Biochemist: The target is a pyridoxamine 5'-phosphate oxidase family protein from Reichenbachiella sp.

Target sequence: MLGKLANDQIDNLLHGEKVGRLACQQDGMTYIVPVSYAYKGGQVYIHTSEGQKIEMMRMNPNVAFEVDRIMDMNNWQSAVLTGTYKELEGKEIEEAMLILTSRFMPFRTSETVPSKYGMEKIHFDQKPKTRSVVFKIEVLEKTGRYEKG

Starting minibinder: DDERSFRVFADVFIFILRNMAPKSPRLREFLRDVVRQLDDRTFERLIRALERAGIDRRTLEVVYERLQ

Predicted complex (target, then binder):
């Protein structure tokens, strides 16, 4: 059976996956790459390195983003989002980093160890050595399709 | 997979630690909470990632508390 996903089914797919395909375009040149992402509040958040895709999206912020879950040839879901690239700064980058950390945090133990050491002993005043970009996709449209055998 | 998810987690953790935590008490508290919740194996992997990234020893000593 082939069909269209309802909006809540699209949201479930996006919440359940960790890798999507980002498509960007500038002057007729199309670029598609896999990226790790987090989905929250109807928006897509990505932390990645500088490079061609970032340069392209700075020039043309219109993007597409695809996520799928393929169990086999007759059982799959796919969602395509269209939206705009927004490079984040300030408080927005803080929120994005919390979202990304929470999404990718490894499996948690049920036990926690009390600590007498606070993070106050840590010197956090270190300058970045890597060039990273944090951005979101402001989602405009969502479509989804499926097959169920 | 587990390895890919860990690498994303570690990269984001390092980024917060280096660039944002000095200016954000909220992010510092968040990082403390994260460290407290890691199992021993994952904590050890994180320590090694921090060392490879060049995070100073004093920072590592606080994160190491779970190994004590």
């Amino acid at each position: 059976m082939l069909g269209k996903l309802a909006n809540d089914q699209i949201d479930n797919l996006l919440h359940g996956e960790k890798v999507g395909r980002l498509a960007c375009q500038q002057d007729g040149m199309t670029y598609i790459v896999p990226v790790s992402y987090a989905y929250k509040g109807g928006q897509v958040y990505i932390h990645t390195s500088e490079g061609q895709k970032i340069e392209m999206m700075r020039m043309n912020p219109n993007v597409a983003f695809e996520v799928d879950r393929i169990m086999d040839m007759n059982n799959w879901q796919s969602a395509v989002l269209t939206g705009t690239y927004k490079e984040l700064e300030g408080k927005e980058i803080e929120e994005a980093m919390l979202i990304l950390t929470s999404r990718f945090m490894p499996f948690r133990t049920s036990e926690t160890v009390p600590s007498k050491y606070g993070m106050e002993k840590i010197h956090f005043d270190q300058k970045p050595k890597t060039r990273s970009v944090v951005f979101k996709i402001e989602v405009l449209e969502k479509t989804g399709r499926y097959e169920k055998g | 997979d587990d390895e890919r998810s860990f690498r994303v987690f570690a990269d984001v953790f390092i980024f917060i630690l280096r660039n944002m935590a000095p200016k954000s008490p909220r992010l510092r508290e968040f990082l403390r909470d994260v460290v407290r919740q890691l199992d021993d194996r994952t904590f050890e992997r994180l320590i090694r990632a921090l060392e490879r990234a060049g995070i100073d020893r004093r920072t590592l000593e606080v994160v190491y508390e779970r190994l004590q």

Structural biologist: However plausible they seem, all the structures and binding effects here are computed, not measured.

Biochemist: The binder's E65, in a loop, rests against target Y117. If E65R were made, would binding suffer?

Structural biologist: No, it is predicted to hold steady. Arginine only grazes Y117, suggesting that this contact matters little. The starting design remains the reference.

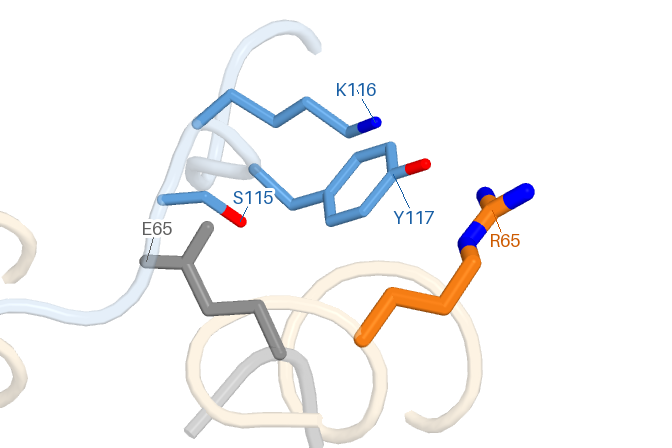
E65R near target K116 and Y117, with the old side chain gray, the new one orange and target residues blue. Throughout, dashed lines are the polar contacts of just the one model drawn; the description keeps to bonds found in a majority of the models.

Biochemist: In the first helix, binder S5 hydrogen-bonds to target K18. Is S5Q a neutral change?

Structural biologist: Yes, neutral in the predictions, so serine stays. Glutamine reaches the target backbone at F104 and M105 instead, but the binder shifts and loses contacts with target F124, perhaps cancelling any gain.

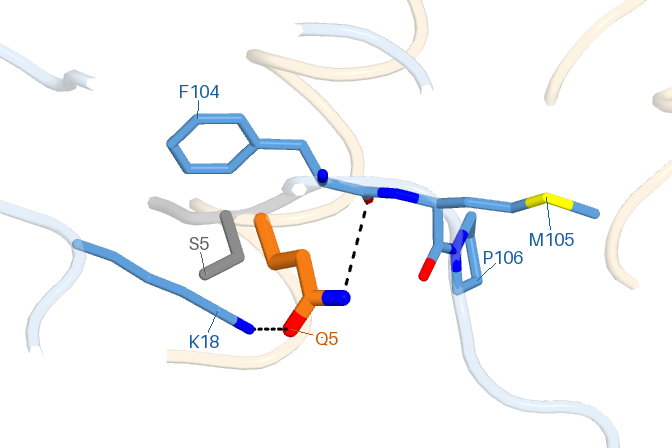
S5Q with target K18, F104, M105 and P106.

Biochemist: Binder F9, in the same helix, nestles among target T101, F104, M105 and P106. Does F9Y retain, exceed or fall short of the reference's binding?

Structural biologist: It falls far short in the predictions, with no reliable bound arrangement. This largely nonpolar site may have neither room nor a partner for the added hydroxyl.

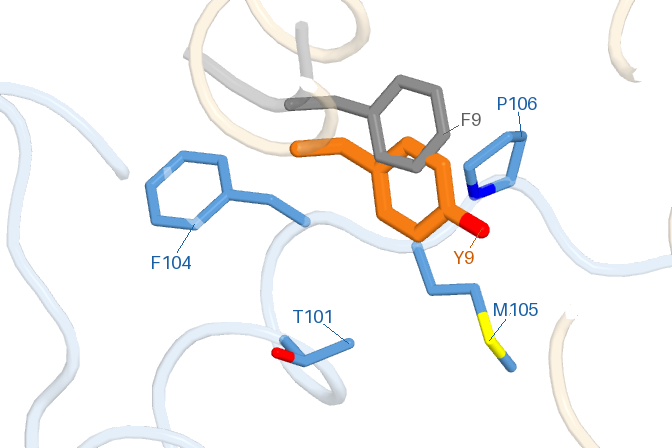
F9Y with target T101, F104, M105 and P106.

Biochemist: Binder T42, in the third helix, touches target P106. Hypothetically, would T42Q make binding worse or better?

Structural biologist: Better, as modelled, and this becomes the reference. Glutamine keeps the P106 contact and hydrogen-bonds to the backbone of target F107, probably thanks to its longer reach. Binder F6 and L38 also settle against P106.

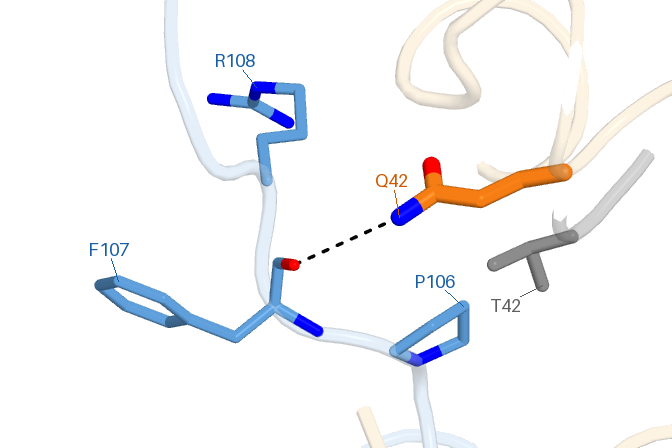
T42Q with target P106, F107 and R108.

Biochemist: Binder A49, further along that helix, has no consistent target contact. Would binding suffer with A49I?

Structural biologist: No, predicted binding is about the same. Isoleucine finds no lasting partner either, and although the binder shifts and sheds some contacts, the reference stands.

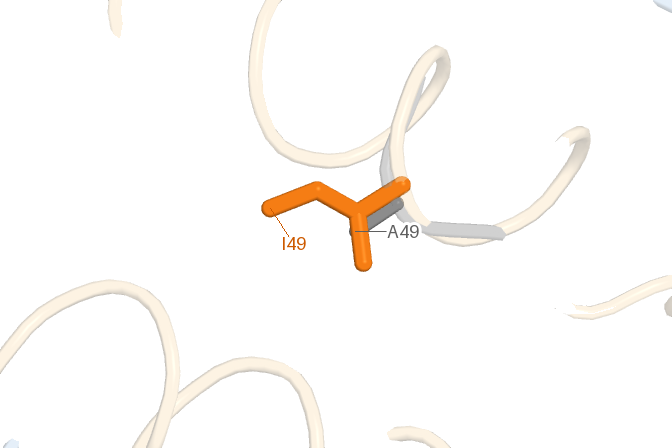
A49I, with the old binder laid onto the new pose and no target residue close enough to draw.

Biochemist: In the second helix, binder L27 lies against target E94 and L98. Is L27F neutral?

Structural biologist: Yes, the prediction hardly changes. The ring touches the same residues, so extra bulk seems tolerated but unrewarded. Leucine stays.

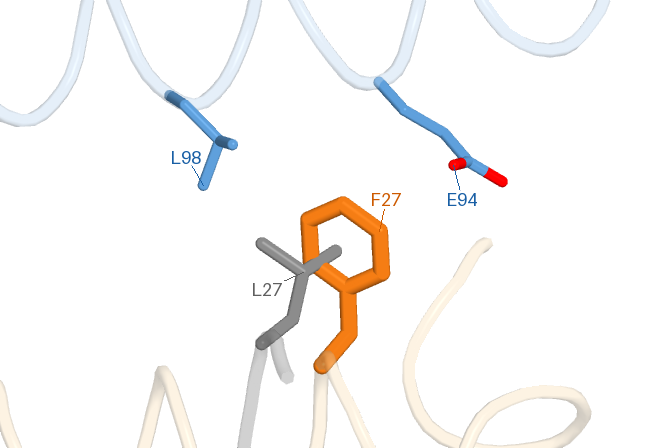
L27F with target E94 and L98.

Biochemist: Binder Q37, also in the second helix, contacts target M105. How does Q37R compare with the reference?

Structural biologist: It retains the predicted binding and is not adopted. Arginine touches M105 too, and its charge finds no evident partner.

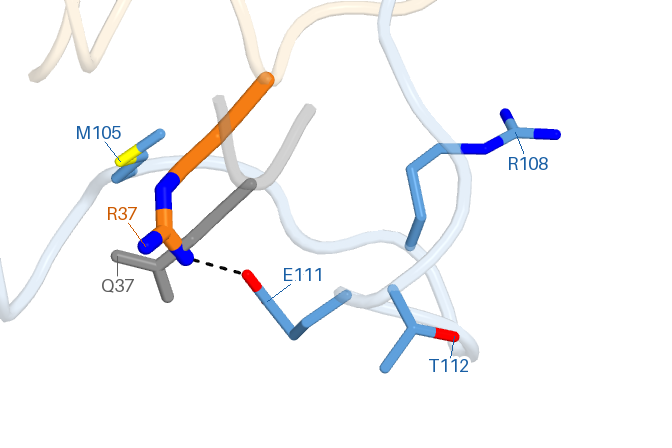
Q37R with target M105, R108, E111 and T112.

Biochemist: A turn earlier, binder V34 also meets target M105. Would V34M bind worse or better?

Structural biologist: Worse, by prediction. Methionine adds a contact with target T101, but binder R32 and V63 lose contacts along the target's M119 to I122 stretch. The longer side chain may disturb the neighboring fit.

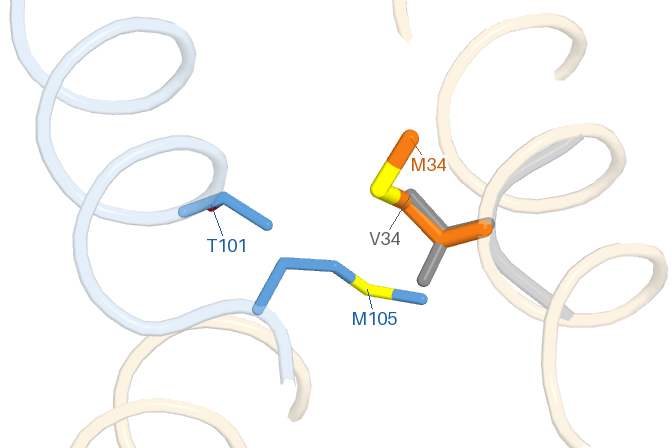
V34M with target T101 and M105, the old binder laid onto the new pose.

Biochemist: Back to binder F9, among target T101, F104, M105 and P106. If F9V were made, would binding suffer?

Structural biologist: Yes, predicted binding suffers severely, and no convincing complex emerges. Valine probably leaves the site underfilled. Together with tyrosine, that suggests a need for phenylalanine's particular size and nonpolar character.

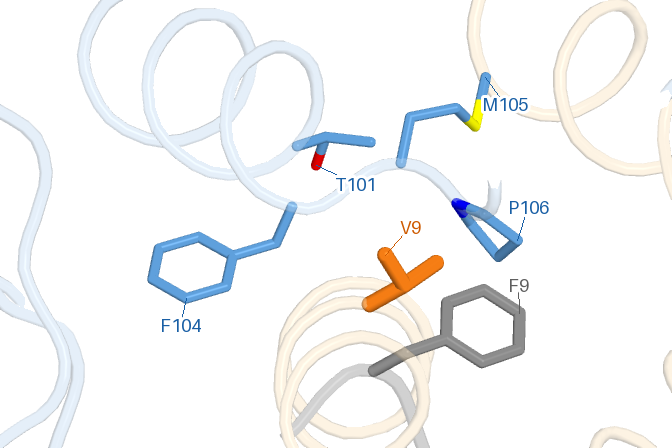
F9V with target T101, F104, M105 and P106.

Biochemist: Binder L31, in the second helix, only brushes target M119 in the reference. Is L31F neutral?

Structural biologist: No, it is predicted to be highly detrimental. The ring just skims target T101, the binder shifts, and contacts with target M97, M119 and E120 are lost. Its bulk may upset the packing of the binder's helices.

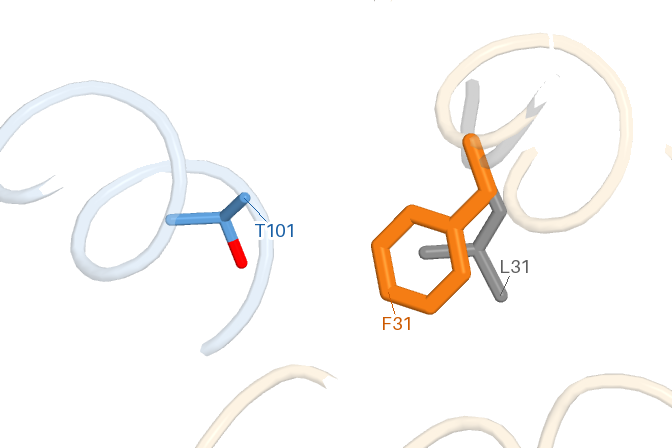
L31F with target T101, the old binder laid onto the new pose.

Biochemist: Binder V8, in the first helix, sits against target S36 and F104. Does V8L retain, exceed or fall short of the reference's binding?

Structural biologist: It falls far short in the modelling, with no trustworthy placement on the target. Leucine is also hydrophobic, so the likely problem is its greater length in a tight space.

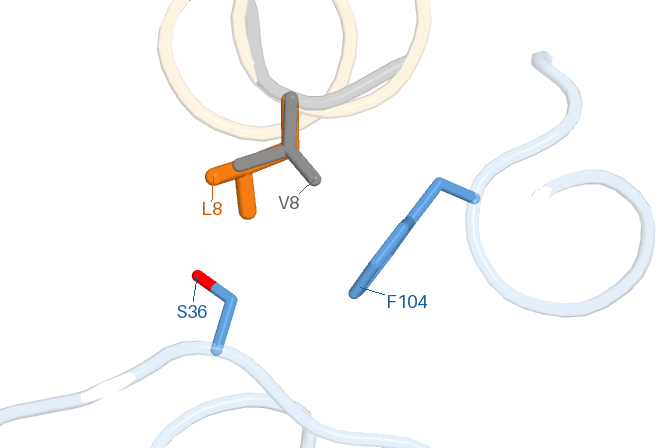
V8L with target S36 and F104.

Biochemist: Return to binder L27, against target E94 and L98. Would L27M make binding worse or better?

Structural biologist: Better, in the predictions, making this the new reference. Methionine touches the same residues, while binder V12 gains a contact with target H47. A flexible chain may settle better than leucine or phenylalanine, though the contacts alone don't explain the gain.

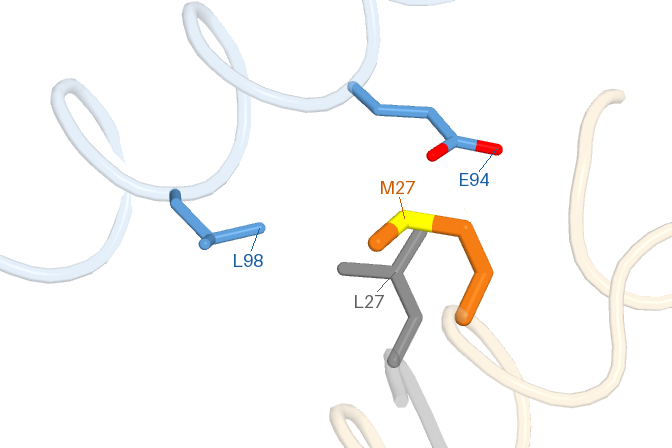
L27M with target E94 and L98.

Biochemist: Binder P22, in the loop after the first helix, touches target F124. Would binding suffer with P22L?

Structural biologist: No, it is expected to hold steady. Leucine touches F124 too, so either nonpolar side chain seems adequate. Proline stays.

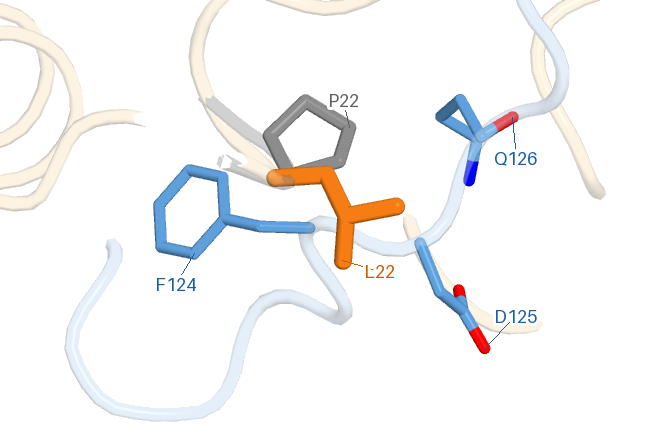
P22L with target F124, D125 and Q126.

Biochemist: Binder Q37 still contacts target M105. Is Q37R neutral now that L27M is present?

Structural biologist: Yes, neutral as computed. Arginine keeps that contact and its backbone hydrogen-bonds to target R108, without evident benefit. The reference is unchanged.

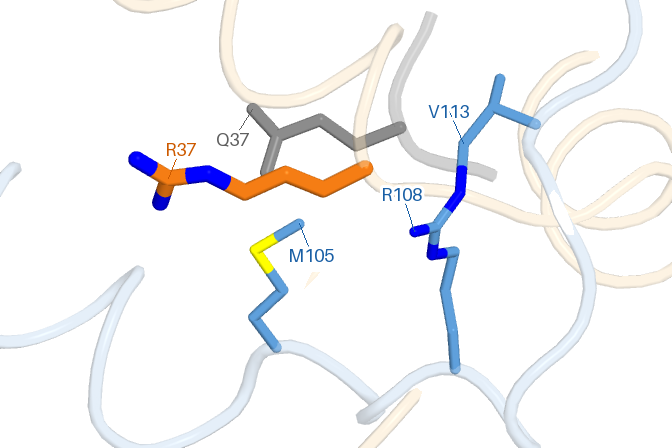
Q37R with target M105, R108 and V113.

Biochemist: Binder R32, in the second helix, lies against target M119 and E120. Does R32Y retain, exceed or fall short of the reference's binding?

Structural biologist: It exceeds it in the predictions and becomes the reference. Tyrosine lies against target K121, I122 and F124 instead, and hydrogen-bonds to the I122 backbone. A ring with a polar tip probably suits this mix of nonpolar side chains and accessible backbone.

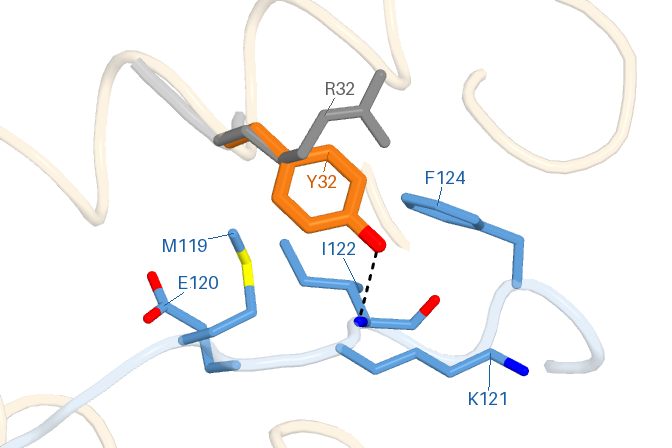
R32Y with target M119, E120, K121, I122 and F124.

Biochemist: With R32Y in place, binder Q37 touches target M105, and its backbone hydrogen-bonds to target R108. Would Q37R be worse or better here?

Structural biologist: Neither, by prediction, so glutamine stays. Both interactions persist, probably because either side chain can lean on M105 and the hydrogen bond uses the binder's backbone.

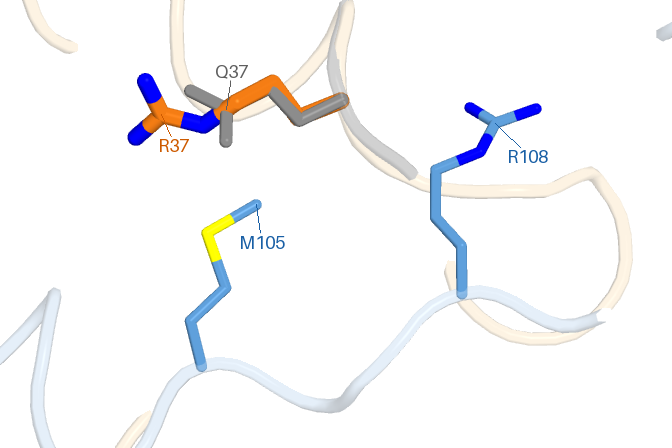
Q37R with target M105 and R108.

Biochemist: Which design is best overall?

Structural biologist: The one carrying T42Q, L27M and R32Y. It has a confidently modelled interface and is predicted to bind far better than the start.

Final sequence: DDERSFRVFADVFIFILRNMAPKSPRMREFLYDVVRQLDDRQFERLIRALERAGIDRRTLEVVYERLQ

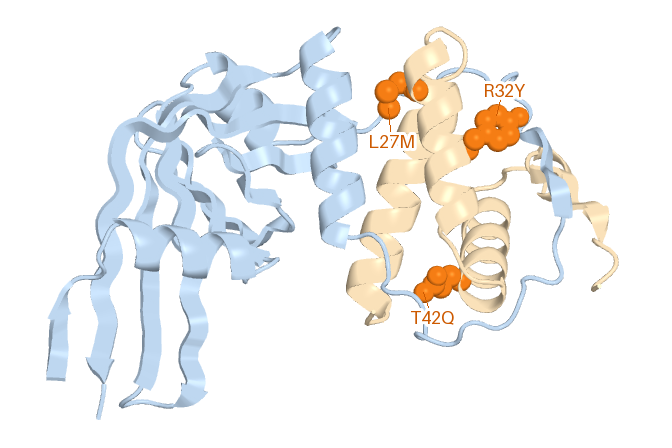
The whole final complex, with the target pale blue, the binder pale orange and side chains that differ from the start as orange spheres.

Biochemist: So what does this target want from a binder?

Structural biologist: The predictions favor a closely fitted hydrophobic core: compact valine at binder position 8, against target S36 and F104, and phenylalanine at 9, against target T101 and F104 to P106. Binder V12, F15, I16 and M20 cover target M97, while the binder's strand around E61 and V63 pairs with the target backbone at K121 and G118, though no substitution tests those positions.

Around that core, they favor flexible methionine at binder 27, beside target E94 and L98, and side chains that combine packing with a hydrogen bond to the target backbone: tyrosine at 32 for target I122, and glutamine at 42 for target F107.

Binder positions 5, 22, 37, 49 and 65 tolerate the substitutions tried without predicted gain. The changes to avoid are tyrosine or valine at 9, and larger side chains such as leucine at 8, phenylalanine at 31 and methionine at 34.